Scientist: The starting design is a 64-residue minibinder against KstR2, an HTH-type transcriptional repressor from Actinomycetes.

Target: MTEAGAKPRRGRPPASDGDAATTRRRIMDVATELFAEKGFHATGVAEIGSAAGVRGGALYYHIGSKEELLWEILRSYIDEMLTEAAHIAGMNTAPAKRLRTLIGSYVILIVKYRKQVAIQVRDGSALTGERAAELQELRDELQRCWQRVLDEGHEAGVFRTADHLITNAILGMLNMVAVWYRADGKSPAQIAKRIADMVLDGVQINCPIEPEPTGSD

Starting binder: SHEELFEHAFRILRDLLRALFDNGISARTVANKINALWVAFARGDAGRVESLERELEREIRARQ

Predicted starting complex, target first:
Amino acid sequence: MTEAGAKPRRGRPPASDGDAATTRRRIMDVATELFAEKGFHATGVAEIGSAAGVRGGALYYHIGSKEELLWEILRSYIDEMLTEAAHIAGMNTAPAKRLRTLIGSYVILIVKYRKQVAIQVRDGSALTGERAAELQELRDELQRCWQRVLDEGHEAGVFRTADHLITNAILGMLNMVAVWYRADGKSPAQIAKRIADMVLDGVQINCPIEPEPTGSD
Amino acid sequence: SHEELFEHAFRILRDLLRALFDNGISARTVANKINALWVAFARGDAGRVESLERELEREIRARQ
């Protein structure tokens, strides 16, 4: 017999947010899988509930709408990327090191969130109005974190340019990793190193150019 | 093979960044070609990767 787990940590108001948060996480995971597999428009709300093990009426309490669920899925991965980029951009290290760390972190996160990135590419336009604008603001904030590092490196005489088109090109290249990454190929760490080496070779002033190692393969 | 195409795409990408810094190619052109290169790579389109390489070579030559 279990101890009931009725430890009343607290006083009076009943608290049930742990169960709701676990259920919401399950719904998010199921929806992410279904949206990635069949697309946003082809996935029904009832289908999500069934796969998540949630009764129909209870599902409604957790998600509001299919569009809200899509928004939360896309916002959550972009917010994690922004949190990491803001942290790295604010570090007290050299701009070249921060840029390398940004690239490494971004590749790892892009691979982690491959399904969400694919959903964004395929179905992101299903979001409109205020929700689309909110996501765009998060992406703009993310770009500004990267731009800060290039700006600081350029002002310090370390980088040849701080042209924001170069920042956007680097981010665009990194986003495409989600499209072409294969689990049976190079690891995320190997991909990140190759991209970082190439980007830094191009942007750094007086970067020592070492011959690339001759691959035995 | 996929690995050979990957290495080829990386060489072209390095050359694109070099072309920008040697003032032969605009940042906008470089950004556009980077995107096109990775789309071609994602599709396994070796012919398109090769044509993008030739386009870059022509653009560099045209600026001399």
């Amino acid at each position: 017999m279990t101890e009931a787990g009725a430890k009343p940590r607290r006083g009076r108001p009943p608290a049930s947010d742990g169960d709701a948060a676990t259920t919401r996480r399950r719904i998010m995971d199921v929806a992410t899988e279904l949206f990635a597999e069949k697309g946003f428009h082809a996935t029904g709300v009832a289908e999500i509930g069934s796969a998540a093990g949630v009764r129909g009426g209870a599902l409604y309490y957790h998600i509001g709408s299919k569009e809200e669920l899509l928004w939360e899925i896309l916002r959550s991965y972009i917010d994690e990327m922004l949190t990491e980029a803001a942290h790295i951009a604010g570090m007290n290290t050299a701009p070249a090191k921060r840029l390398r760390t940004l690239i490494g972190s971004y590749v790892i996160l892009i691979v982690k969130y491959r399904k969400q990135v694919a959903i964004q590419v395929r179905d992101g336009s299903a979001l409109t109005g205020e929700r689309a604008a909110e996501l765009q603001e998060l992406r703009d904030e993310l770009q500004r974190c990267w731009q800060r590092v290039l700006d600081e490196g350029h002002e310090a005489g370390v980088f040849r340019t701080a042209d924001h088109l170069i920042t956007n090109a680097i981010l665009g290249m990194l986003n495409m990793v989600a499209v072409w990454y294969r689990a049976d190929g190079k690891s995320p760490a190997q991909i990140a190193k190759r991209i970082a080496d190439m980007v830094l070779d191009g942007v750094q002033i007086n970067c020592p150019i070492e011959p690339e190692p001759t691959g035995s393969d | 093979s996929h690995e050979e195409l990957f290495e080829h795409a990386f060489r072209i990408l390095r050359d694109l960044l070099r072309a920008l810094f040697d003032n032969g190619i605009s940042a906008r052109t470089v950004a556009n070609k980077i995107n096109a290169l990775w789309v071609a790579f994602a599709r396994g389109d070796a012919g398109r990767v090769e044509s993008l390489e030739r386009e870059l070579e022509r653009e560099i030559r045209a600026r001399q």

How does it sit?

Colleague: The structures and binding outcomes here are all computed, not measured. Two binder helices meet the target, whose residues are the ones with three-digit numbers. On the first helix, Phe10, Leu13 and Leu17 gather around the target's Met198, flanked by salt bridges. On the second, Trp38 lies against Met173, Met176 and Trp180.

Scientist: The binder's Glu7 forms salt bridges with Lys186 and Arg194. Should I prioritize E7A when choosing which binders to make?

Colleague: No, deprioritize it; predicted binding falls. The mutant cannot be placed reliably, so its contacts are unknown, but losing the charge pairing is a plausible cause. The starting design remains our baseline, the best so far, on which each mutant is built.

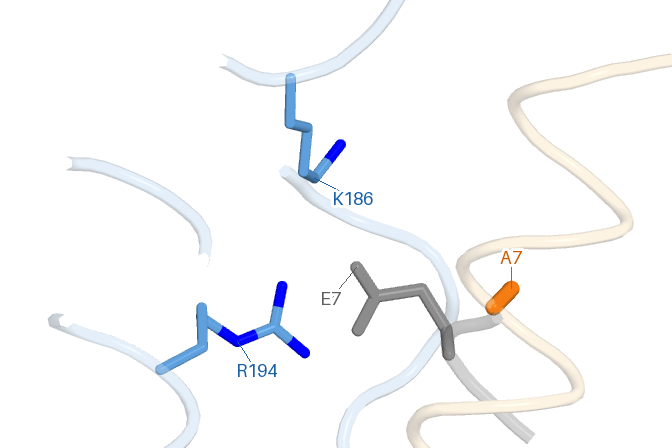
E7A beside Lys186 and Arg194, with the old side chain gray, the new one orange and target residues blue. The close-ups each come from a single predicted structure, whose polar contacts are dashed; the discussion ignores those that don't recur across predictions.

Scientist: Leu13 rests against Met173 and Met198. Does L13T compromise recognition of the target?

Colleague: No, predicted recognition improves greatly, and this becomes the baseline. Thr13 keeps only Met198. Elsewhere, Asp22 pairs with Arg160, Ala27 reaches Asp163 and Val30 meets Ile166, while Leu17 and Phe21 give up some packing. The smaller side chain may let the helices settle differently.

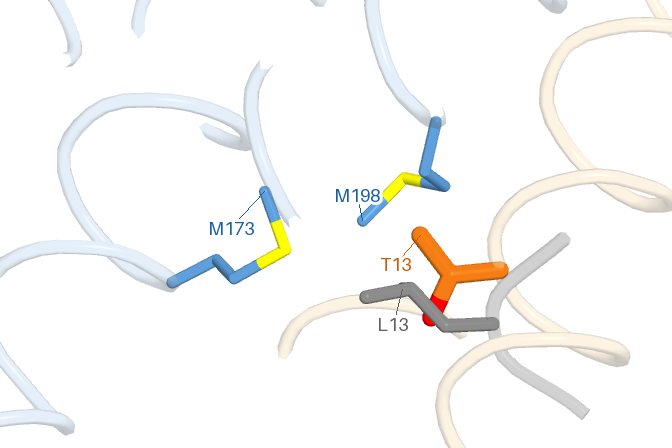
L13T with the target's Met173 and Met198.

Scientist: Phe21, late in the first helix, leans on Arg160. Is F21H better, worse or the same as the baseline for binding?

Colleague: Better, as modelled, so it carries forward. His21 still touches Arg160, Arg14 gains a salt bridge to Asp201, and Leu17 reaches Val203, although Arg18 nears the like-charged Arg160. A smaller, more polar ring probably suits this charged loop.

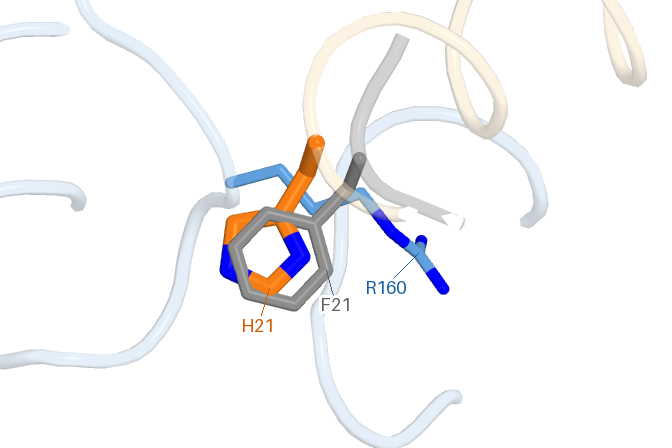
F21H with the target's Arg160.

Scientist: His21 touches Arg160, and Trp38 spans Met173, Met176 and Trp180. With H21F and W38F together, is binding tightened or loosened?

Colleague: Loosened sharply, by the look of the prediction. Phe21 retains Arg160, while Phe38 holds both methionines but misses Trp180. Undoing the previous gain probably costs something, and the smaller ring at 38 may add to that.

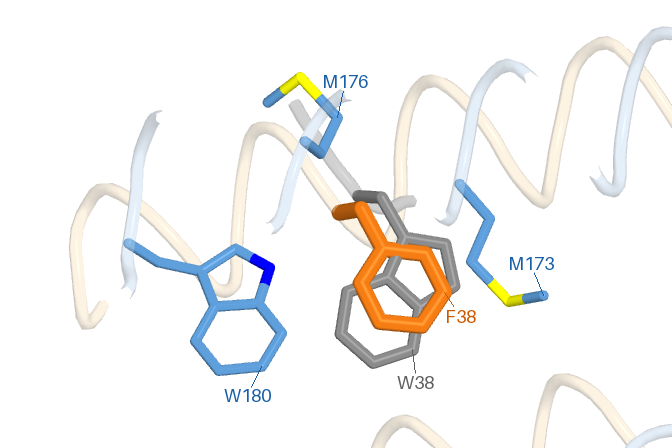
W38F with the target's Met173, Met176 and Trp180.

Scientist: Glu3, early in the first helix, pairs with Lys186. Give a verdict on E3D: tighter, looser or the same?

Colleague: About the same predicted binding, so the baseline keeps Glu3. The shorter aspartate only grazes Lys186, while Arg28 picks up Leu165. This salt bridge seems dispensable.

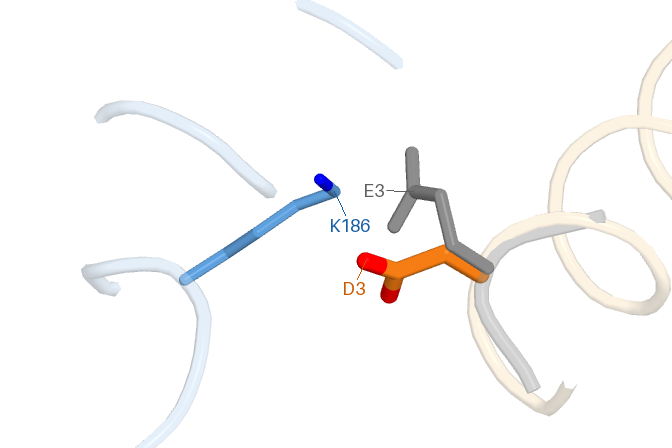
E3D with the target's Lys186.

Scientist: Ala27, on the second helix, sits against Asp163, Leu165 and Ile166. Should I prioritize A27I?

Colleague: No; expected binding falls steeply. Ile27 touches the same residues, while Leu17 gains Ile166 and Arg18 stops packing against Arg160. The branched side chain may be too bulky here, nudging the binder out of position.

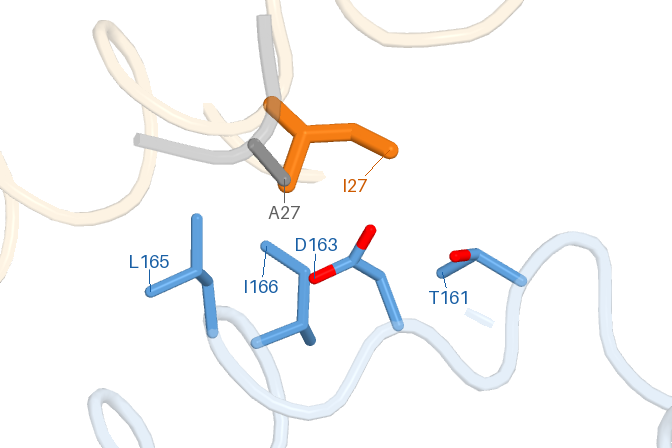
A27I with the target's Thr161, Asp163, Leu165 and Ile166.

Scientist: Leu17 now covers Gly202 and Val203. Does L17S compromise recognition?

Colleague: Yes, severely, in the prediction. Ser17 makes only glancing contact with Met198 and Gly202, and Arg14 loses its bridge to Asp201. Serine is probably too small and polar to cover this nonpolar patch.

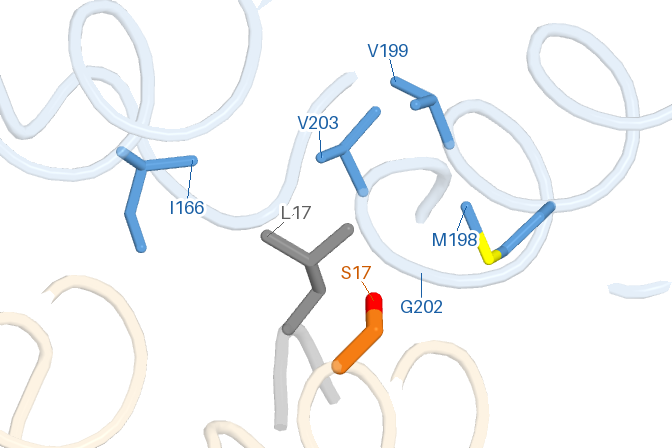
L17S with the target's Met198, Gly202, Val203 and nearby residues.

Scientist: Glu3 pairs with Lys186, and Val30, on the second helix, touches Ile166. Is the mutant with E3Y and V30L better, worse or the same as the baseline?

Colleague: Much worse for computed binding. Tyr3 lies against Gly185 and Lys186 without a salt bridge, and Leu30 hardly meets Ile166. Thr13, Leu20 and Ala27 all lose packing, suggesting a disturbed fit, but this pair cannot show which swap is responsible.

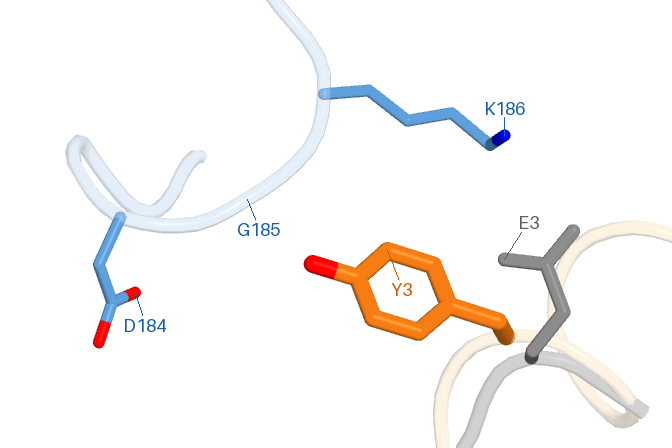
E3Y with the target's Asp184, Gly185 and Lys186.

Scientist: Thr13 rests on Met198. With T13W, is binding tightened or loosened?

Colleague: Greatly loosened, as modelled. Trp13 reaches Ile170 and Val199 and hydrogen-bonds to the backbone of Met198 and Val199. Yet Phe6 and Phe10 change partners, and Arg18 loses its hydrogen bond to the Asp201 backbone. The large ring probably makes its contacts at the expense of the rest of the helix.

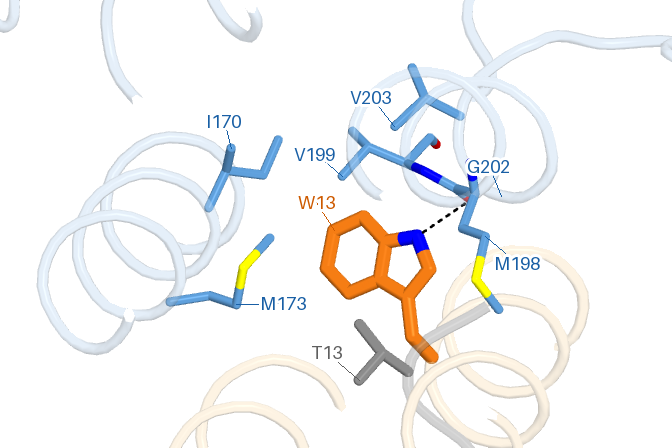
T13W with the target's Ile170, Met198, Val199 and nearby residues.

Scientist: Arg18 has that hydrogen bond and a salt bridge with Asp201, and touches Gly202 and Arg160. What is the verdict on R18N: tighter, looser or the same?

Colleague: Much the same in predicted binding, so Arg18 stays. Asn18 only brushes those residues. Perhaps relief from repulsion by Arg160 offsets the lost attraction to Asp201.

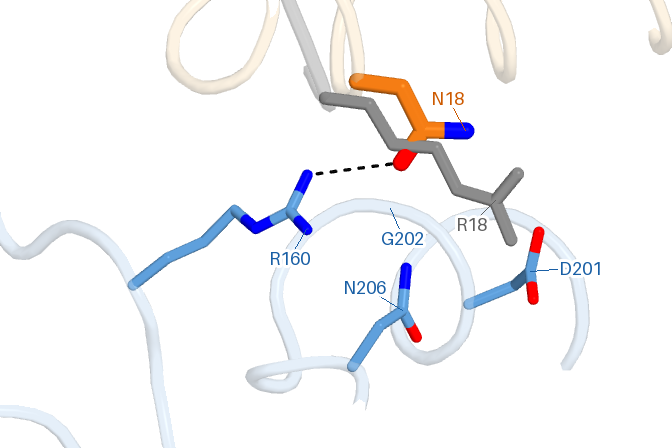
R18N with the target's Arg160, Asp201, Gly202 and Asn206.

Scientist: Back to Val30, against Ile166. Should I prioritize V30L alone?

Colleague: No; predicted binding drops heavily, even without E3Y. Leu30 still contacts Ile166, but Leu17 loses Val203 and Arg18 leaves Arg160. The longer side chain may disturb how the neighbouring helix sits.

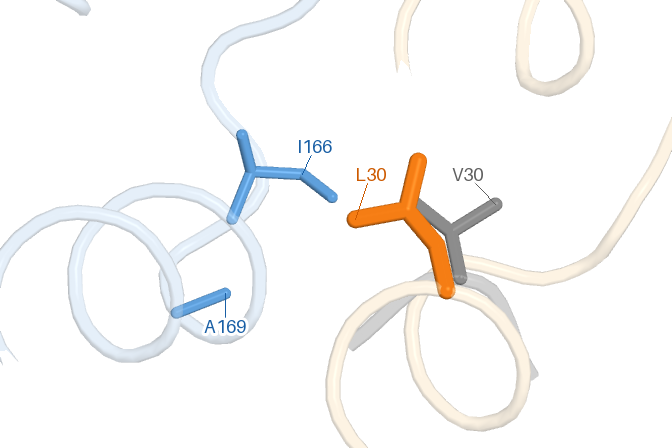
V30L with the target's Ile166 and Ala169.

Scientist: Thr13 touches Met198, and Arg14 pairs with Asp201. Do T13F and R14M together compromise recognition?

Colleague: Yes, predicted recognition suffers badly, and no dependable bound arrangement emerges. Bulk at 13 would echo the tryptophan result, and methionine cannot form a salt bridge, but their effects cannot be separated.

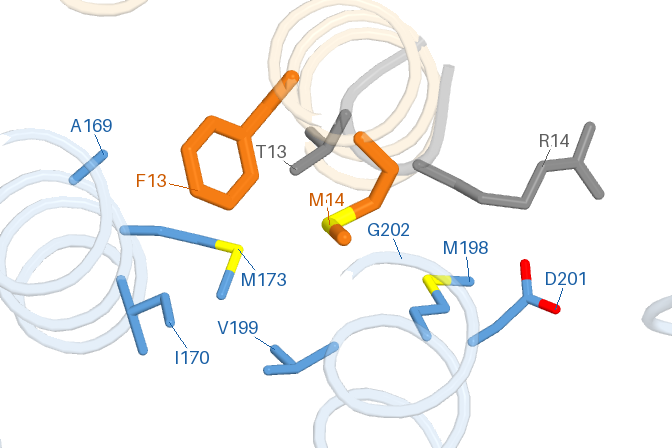
T13F and R14M with the target's Met173, Met198, Asp201 and nearby residues.

Scientist: Leu17 covers Gly202 and Val203, while Asn35, on the second helix, grazes Ala169. Is L17G with N35L better, worse or the same as the baseline?

Colleague: Far worse for modelled binding. Leu35 meets Gly172, but Gly17 scarcely reaches Gly202, and Arg18 loses its backbone hydrogen bond. The serine result points to losing Leu17, and glycine also tends to destabilize helices, though N35L may contribute.

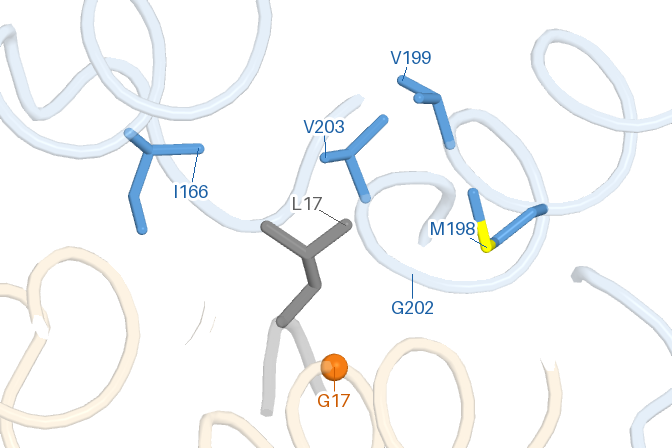
L17G with the target's Gly202, Val203 and nearby residues.

Scientist: Leu20, on the first helix, contacts Thr161 and Ile166; Arg58, on the third, has no lasting target contact. Your verdict on L20Q with R58D: tighter, looser or the same?

Colleague: Tighter, by prediction, and both swaps join the baseline. Gln20 hydrogen-bonds to Thr161, Leu17 adds Ile170 and Val199, and Asp22 settles against Arg160. Asp58 has no steady partner either. Glutamine suiting the polar loop is plausible, but neither swap is assessed alone.

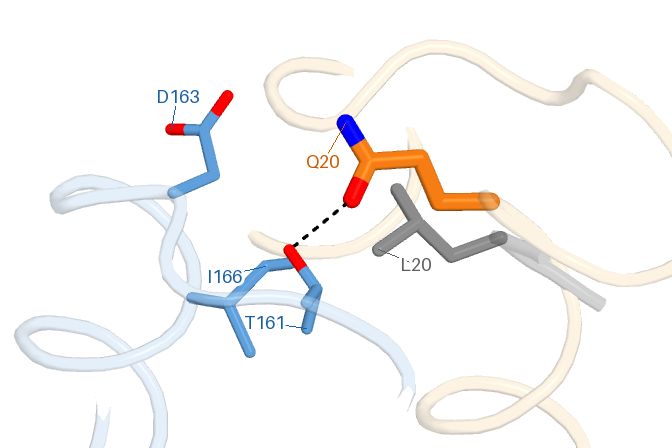
L20Q with the target's Thr161, Asp163 and Ile166.

Scientist: Val39, on the second helix, just brushes Met176. Should I prioritize V39L?

Colleague: No particular reason; expected binding is essentially unchanged, and Val39 stays. Leucine also only skims Met176, suggesting a peripheral position.

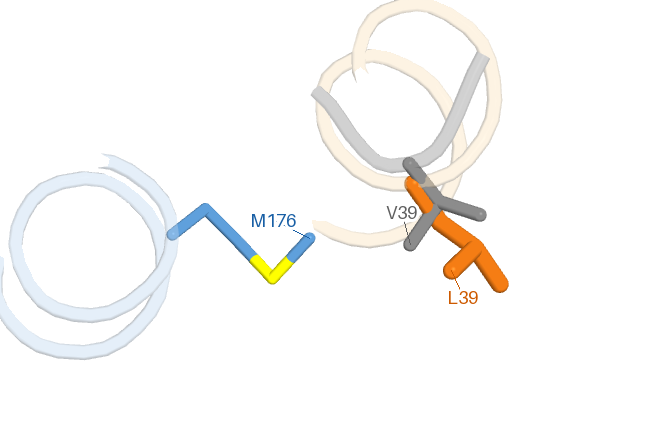
V39L with the target's Met176.

Scientist: Phe10 lies against Arg194, Ile195 and Met198, and Gln20 bonds to Thr161. Do F10L and Q20H compromise recognition?

Colleague: No, predicted recognition is about the same, and the baseline stands. Leu10 keeps the same partners, while His20 touches Thr161 without the hydrogen bond. Leucine may supply enough nonpolar surface, though the swaps could offset each other.

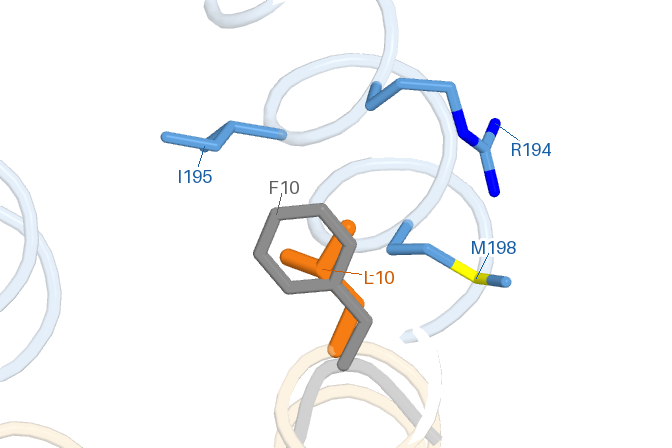
F10L with the target's Arg194, Ile195 and Met198.

Scientist: Which design comes out best overall?

Colleague: The one carrying L13T, L20Q, F21H and R58D. Its predicted binding is far better than the starting design's, and its interface is modelled with confidence.

Final binder: SHEELFEHAFRITRDLLRAQHDNGISARTVANKINALWVAFARGDAGRVESLERELEDEIRARQ

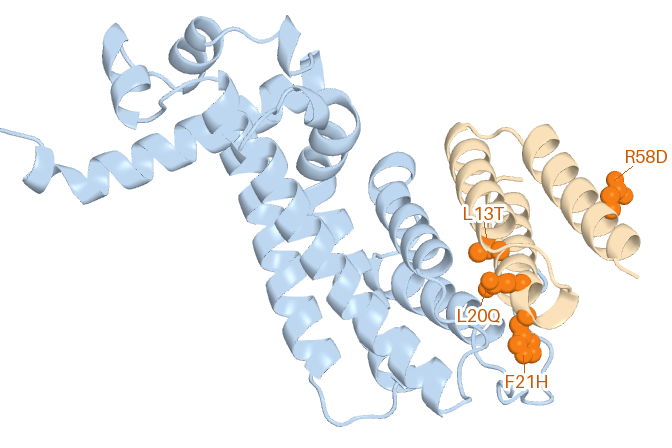
The whole final complex, with the target pale blue, the binder pale orange and side chains that differ from the start as orange spheres.

Scientist: What does this target want from a binder?

Colleague: The predictions favor a nonpolar core: Leu17 over Ile170, Val199, Gly202 and Val203, a hydrophobic residue at 10 against Ile195 and Met198, and probably tryptophan at 38 to reach Trp180. They favor compact side chains at 13, 27 and 30, here threonine, alanine and valine.

Around that core, they prefer glutamate at 7 near Arg194, histidine at 21 beside Arg160, and possibly a polar residue at 20 facing Thr161. Positions 3, 18 and 39 tolerate some change. The swaps to avoid are those that strip the charge from Glu7, shrink Leu17, or add bulk at 13, 27 or 30, even when the larger residue makes new contacts.